Biochemist: This site on a helix-turn-helix domain-containing protein from Nitrospirota mixes hydrophobic side chains with charged ones and exposed loop backbone. How does a minibinder cover the greasy parts while satisfying the polar groups beside them?

The target is: MGTAPKSELMTVAETCRYLKITPRTLYRYLRSRQIPAFKLGKEWRFVRSDLEQWIRDRTRSAVSSSTE

The starting binder, 94 residues long, is: SLRRLEGFLERLAQYARALTNPRTRRTFLRYFWQLLNAELEASEMGDPGAGARLIRRAARILRRAIRRLLRRERDRRDRAILRAALREVERFLA

Predicted complex (target, then binder):
């Protein structure tokens, strides 16, 4: 989706779309505490800016770590 | 209510994103995450009163941190963001 306005707090579904992973993979990261997250009630929530930083820190290519 | 808490946390997250001074943003995020972790712990508790006290304690710690940041922060824009965040936390604790 190309919408500009977006919430800073993201749901599981939104996070899966953003990271291009399945919910099964995301729940694995949650169980092993590999991804920054919190619960609001019984639902997992993610902070968009922290996920952006988390992706940079977990880069799968050595070249991307040298990007300014 | 959960809706009110979600709105509160959403606004704090937006303020954290808006901060431009890296040291100020890092410190704010550290205490914001203490609050988010308190919410996570509270959501797993069987005692709603104990959960509420845990969240409020974390909010008071964040309030103190914001006040400290305001004493040191010199950038006009970031000061305005910190004041807005402080107002939100104070409203939550009232």

Structural biologist: We can compare each variant with the reference, the best design so far. The structures are modeled, and every verdict on binding is a prediction drawn from them, not a measurement.

Biochemist: What does the mutation I61R do in the binder's third helix?

Structural biologist: I61 has no steady contact with the target. The variant ranks lower than the start, and the model cannot place it confidently. Arginine may disturb the binder's own packing, but the contacts offer no explanation.

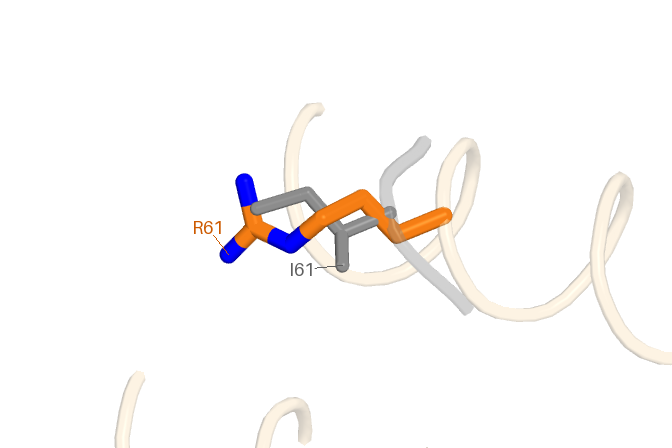
I61R, with no target residue near enough to draw; close-ups show old side chains in gray, new ones in orange and target residues in blue. These views use one predicted model apiece and draw its polar contacts as dashes; the discussion ignores those that don't recur across predictions.

Biochemist: And E44D, in the second helix?

Structural biologist: E44 also lacks a steady partner on the target. The predicted effect is negative, with no reliable docking. Aspartate keeps the charge but favors helices less, which could matter here.

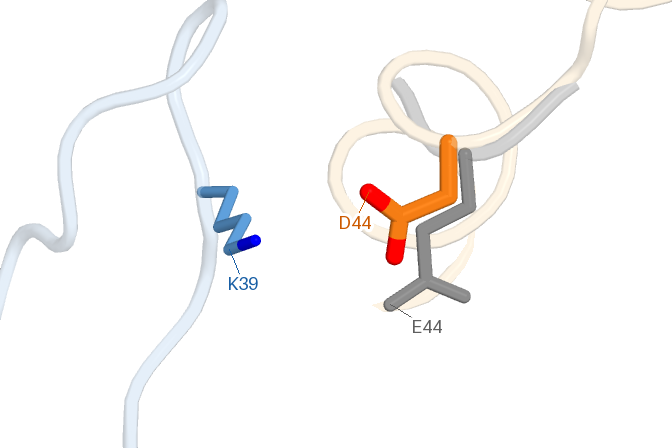
E44D laid onto the earlier design's pose, beside target K39.

Biochemist: What about its neighbor, with S43W?

Structural biologist: S43 grazes target K39 and G41. By the model, this variant is less likely to bind. Its placement is uncertain, perhaps because an indole is too bulky so near the target's loop.

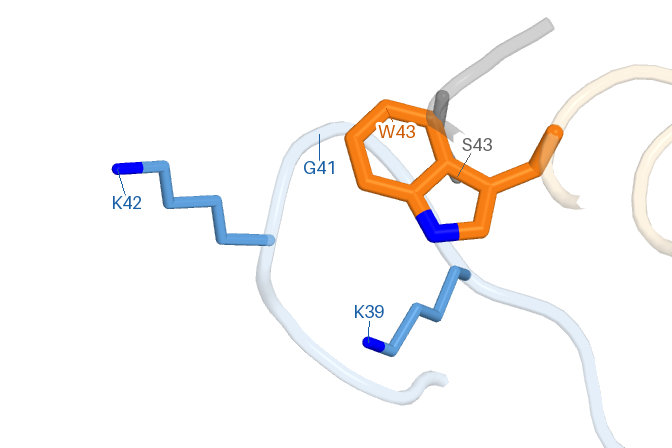
S43W with target K39, G41 and K42.

Biochemist: How does L36I fare, on the same helix?

Structural biologist: L36 rests against target F38. Isoleucine ranks lower and yields no dependable complex. Moving the branch closer to the backbone may spoil the fit against the ring or strain the helix.

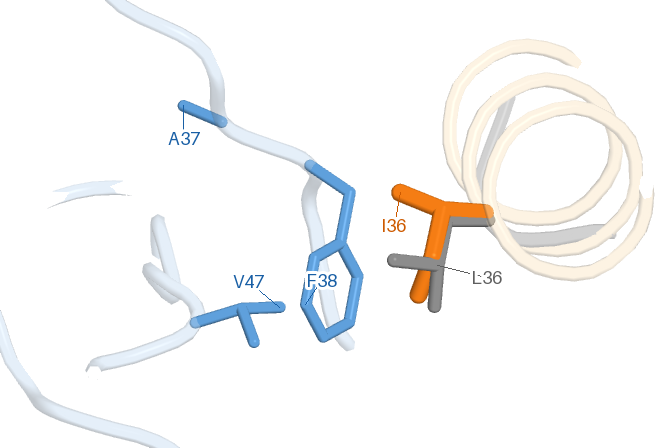
L36I overlaid on the earlier pose, with target A37, F38 and V47.

Biochemist: A turn away, what happens with W33V?

Structural biologist: W33 lies across target P36, A37, F38 and V47 and hydrogen-bonds to D50. The predicted effect is negative, and the binding mode is unresolved. Valine probably covers too little of this patch, and its side chain cannot donate a hydrogen bond.

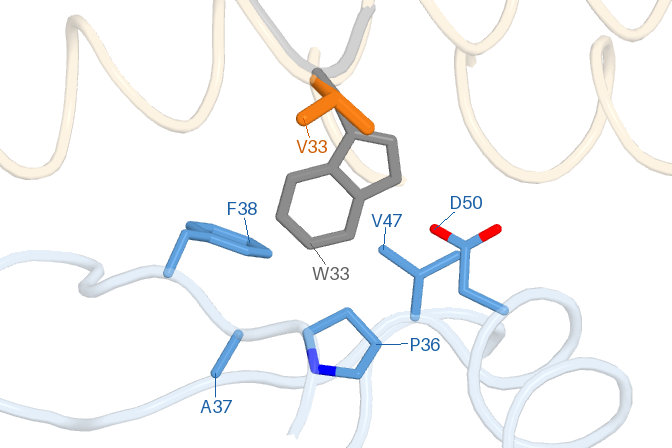
W33V overlaid on the earlier pose, with target P36, A37, F38, V47 and D50.

Biochemist: What about L40G in the binder's second helix?

Structural biologist: That leucine touches target K39 and W44. The variant ranks higher and becomes the reference. Glycine only brushes K39, but binder E39 now meets target L40, and binder S43 settles against target G41, hydrogen-bonding to its backbone. Removing bulk seems to let the helix sit closer, outweighing glycine's usual cost to helix stability.

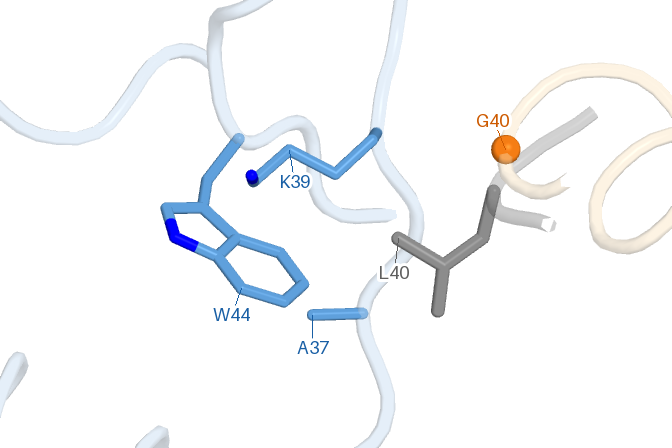
L40G with target A37, K39 and W44.

Biochemist: With that glycine in place, what does E6Q do?

Structural biologist: E6, on the first helix, touches target L40 and forms a salt bridge with target R45. The variant is far less likely to bind, by the model, and has no trustworthy pose. Glutamine is similar in size but neutral, which points to the charge as important.

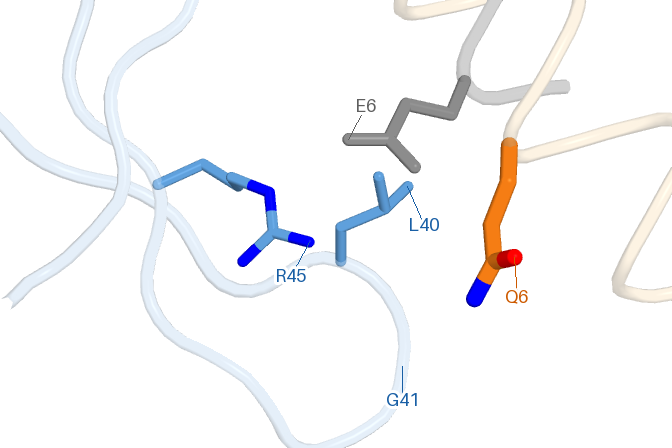
E6Q with target L40, G41 and R45.

Biochemist: And the same exchange a turn along, E10Q?

Structural biologist: E10 lies against target S7, E8 and L9, hydrogen-bonding to the backbone of the latter two. The predicted effect is strongly negative, and no clear complex emerges. A carboxylate can accept bonds from backbone NH groups through both oxygens, an arrangement that an amide probably cannot reproduce.

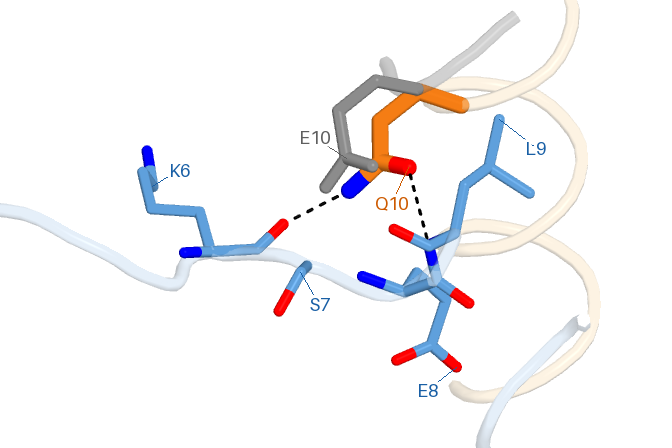
E10Q with target K6, S7, E8 and L9.

Biochemist: What comes of A13G, further up that helix?

Structural biologist: A13 sits against target E8. Glycine ranks far lower, leaving the docking uncertain. Losing the methyl group may both remove a snug contact and loosen the helix.

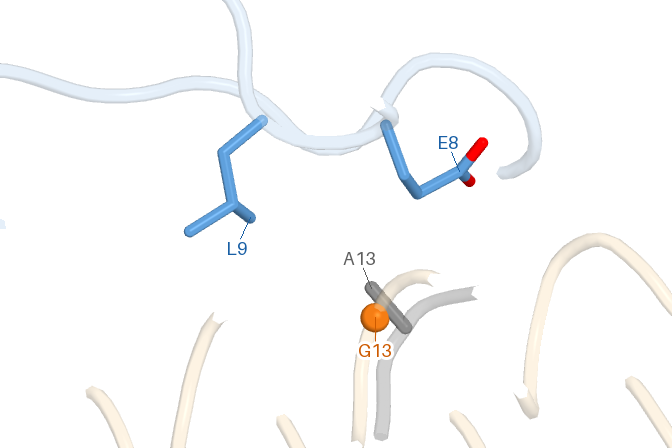
A13G with target E8 and L9.

Biochemist: How about L5F, near the binder's amino terminus?

Structural biologist: L5 leans on target L40. The ranking is about the same, so the reference stays. Phenylalanine keeps that contact, while binder L2 loses its contact with target G41. There appears to be room for a ring, but no reward.

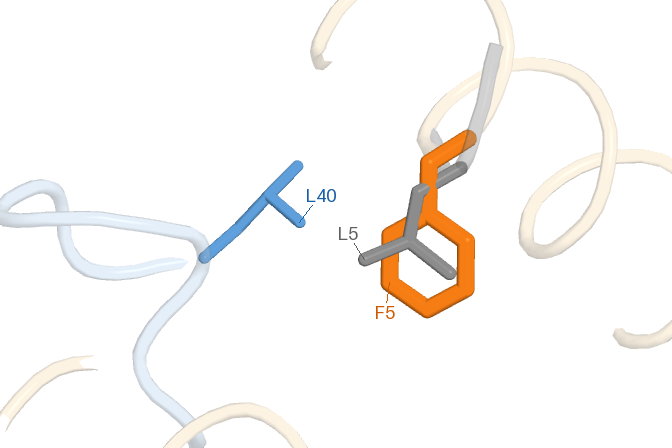
L5F with target L40.

Biochemist: What does A16K do on the first helix?

Structural biologist: A16 makes no steady target contact. By the model, the variant is far more likely to bind, and it becomes the reference. K16 forms a salt bridge with target D50 and a hydrogen bond to S49. Binder L9 also gains contact with target F38, and binder R17 with target S49. Lysine's reach and charge plausibly recruit an acid that alanine cannot engage.

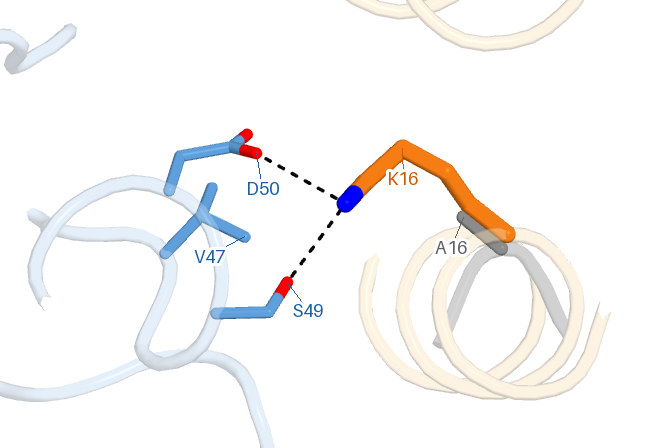
A16K with target V47, S49 and D50.

Biochemist: On that background, what about W33S?

Structural biologist: The tryptophan still covers target P36, A37, F38 and V47 and bonds to D50. Serine ranks far lower. It makes no steady target contact, and binder Q14 and R17 stop packing against target E8. As with valine, the likely trouble is a side chain too small to span the patch.

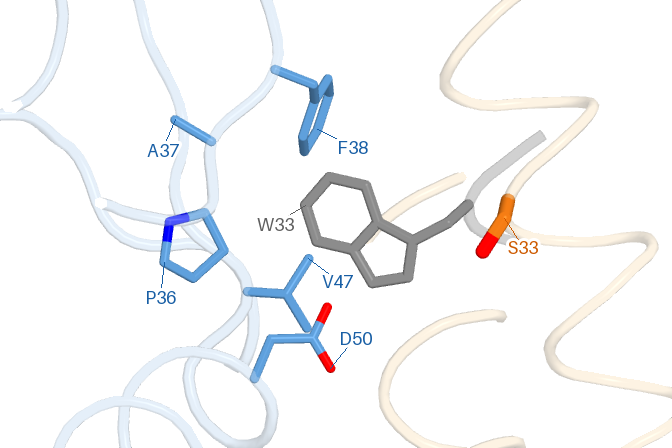
W33S with target P36, A37, F38, V47 and D50.

Biochemist: And next door, F32Q?

Structural biologist: F32 only skims target V47. The predicted effect is strongly negative, with no convincing placement. So slight a contact hardly explains that; the ring may instead support the binder's own core.

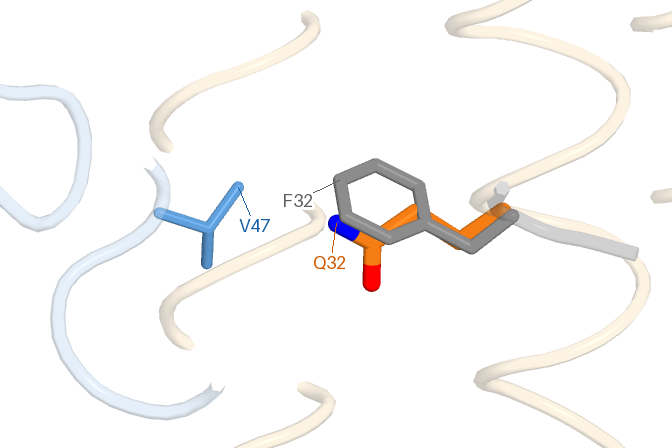
F32Q with target V47.

Biochemist: What happens when E10K reverses a charge on the first helix?

Structural biologist: In the reference, E10 holds the backbone of target E8 and L9 and touches S7. The variant ranks far lower and cannot be docked with confidence. Lysine's side chain donates hydrogen bonds, whereas this loop presumably needs an acceptor.

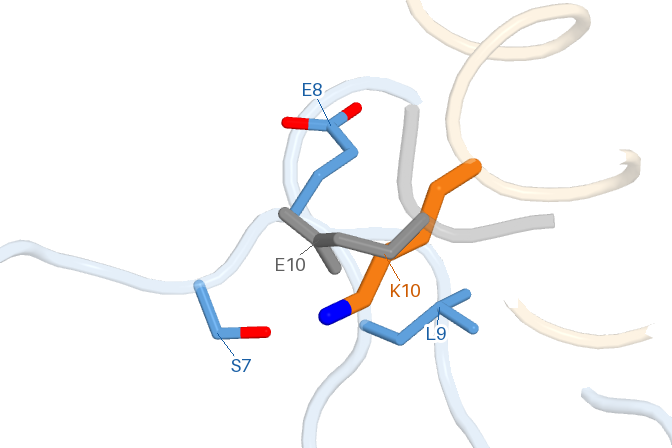
E10K with target S7, E8 and L9.

Biochemist: How does the binder respond to L9I?

Structural biologist: Binder L9, on the first helix, contacts target F38. The predicted effect is neutral, and the mutation is not carried forward. Isoleucine touches both F38 and the target's own L9, while binder Q14 loses target E8. The gain and loss may cancel.

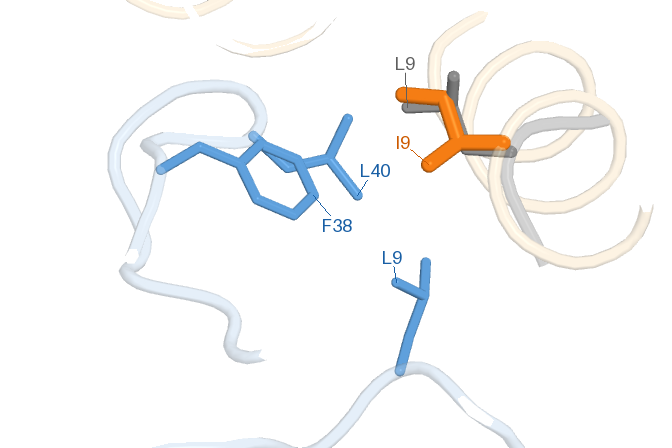
L9I with target L9, F38 and L40.

Biochemist: What about a hydrophobic side chain beside it, E10I?

Structural biologist: This replaces the glutamate that lies along target S7, E8 and L9 and bonds to that loop's backbone. The model makes binding far less likely and finds no reliable arrangement. Isoleucine's side chain cannot hydrogen-bond at all. Together with glutamine and lysine, it suggests a need for the carboxylate.

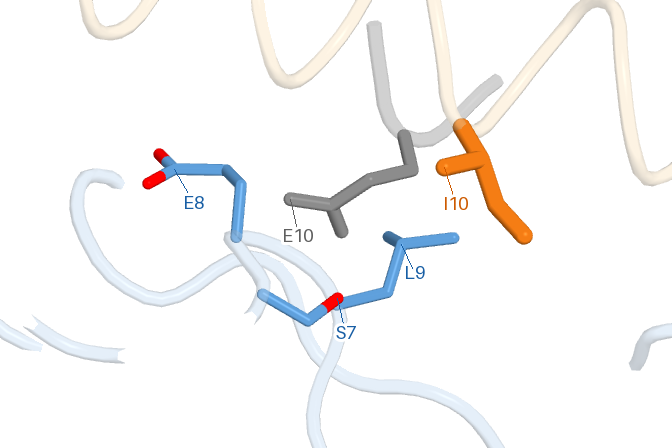
E10I with target S7, E8 and L9.

Biochemist: What does L29H do in the second helix?

Structural biologist: L29 makes only glancing contact with target D50. Histidine ranks higher, giving a new reference. It too just grazes D50. Elsewhere, binder G40 gains a backbone-to-backbone hydrogen bond with target K39, and binder K16 loses its bond to target S49. A polar ring may suit the acidic surroundings better, or slightly reseat the helix, but the local contacts do not settle the cause.

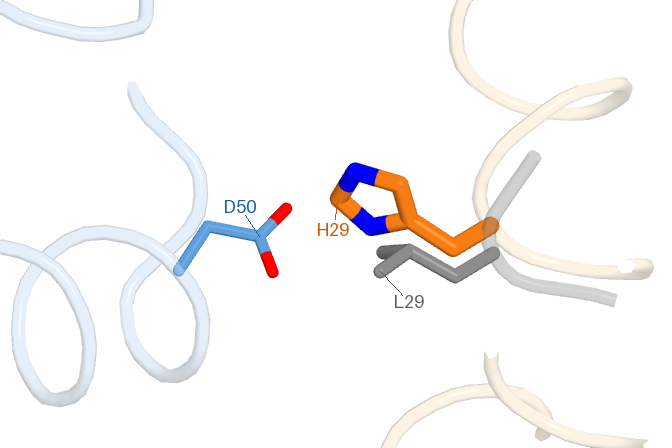
L29H with target D50.

Biochemist: And S43Q, further along that helix?

Structural biologist: S43 touches target G41 and hydrogen-bonds to its backbone. The variant ranks about level, so serine stays. Glutamine keeps the contact without the bond. Binder L9 also loses target F38, and binder G40 its bond to target K39. Those losses do not explain an unchanged rank, though they suggest that the serine's bond is dispensable.

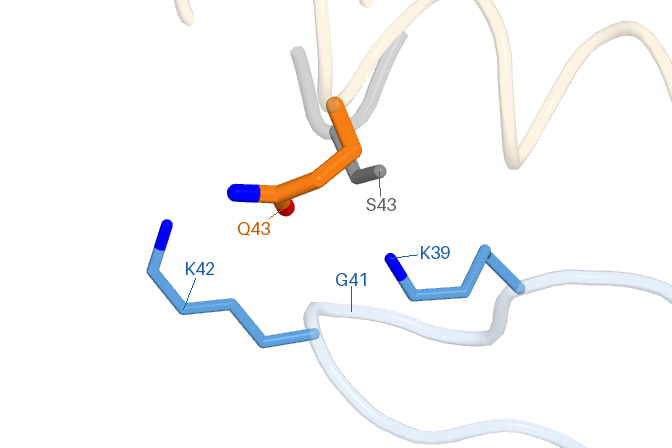
S43Q with target K39, G41 and K42.

Biochemist: Which design ranks highest overall?

Structural biologist: The one carrying L40G, A16K and L29H. It ranks far higher than the start, and its predicted interface is confident.

Its sequence is: SLRRLEGFLERLAQYKRALTNPRTRRTFHRYFWQLLNAEGEASEMGDPGAGARLIRRAARILRRAIRRLLRRERDRRDRAILRAALREVERFLA

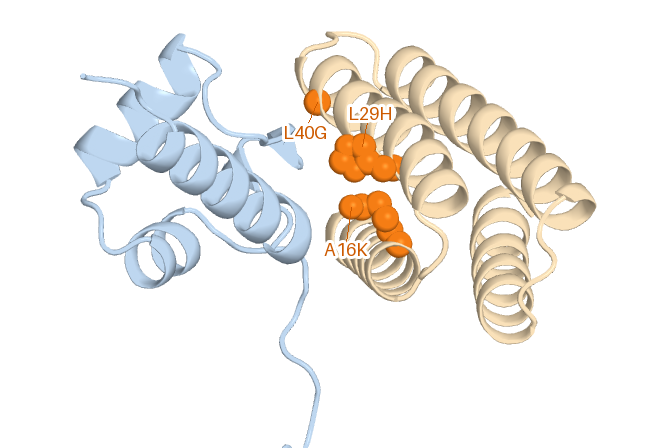
The final complex, with the target pale blue, the binder pale orange and side chains that differ from the start as orange spheres.

Biochemist: So what does this target want from a binder?

Structural biologist: On the binder's first helix, the predictions favor glutamate at 6 for target R45, glutamate at 10 for the backbone of target E8 and L9, alanine over glycine at 13, and lysine at 16 for target D50. Binder R17 pairs with target E8 and E52, though no variant tests it. Hydrophobic residues at binder positions 5 and 9 cover target L40 and F38, with some freedom of shape.

On the second helix, they favor tryptophan at 33 across the patch around target F38, supported by leucine at 36 and phenylalanine at 32. Histidine is preferred to leucine at 29, and glycine to leucine at 40, where the binder's backbone approaches target K39. Binder position 43 accepts serine or glutamine.

The predictions argue against removing the charge from binder E6 or E10, shrinking W33, or putting glutamine at 32, isoleucine at 36 or tryptophan at 43. They also favor keeping binder E44 and I61, since even residues without a steady target contact may help hold the interface in shape.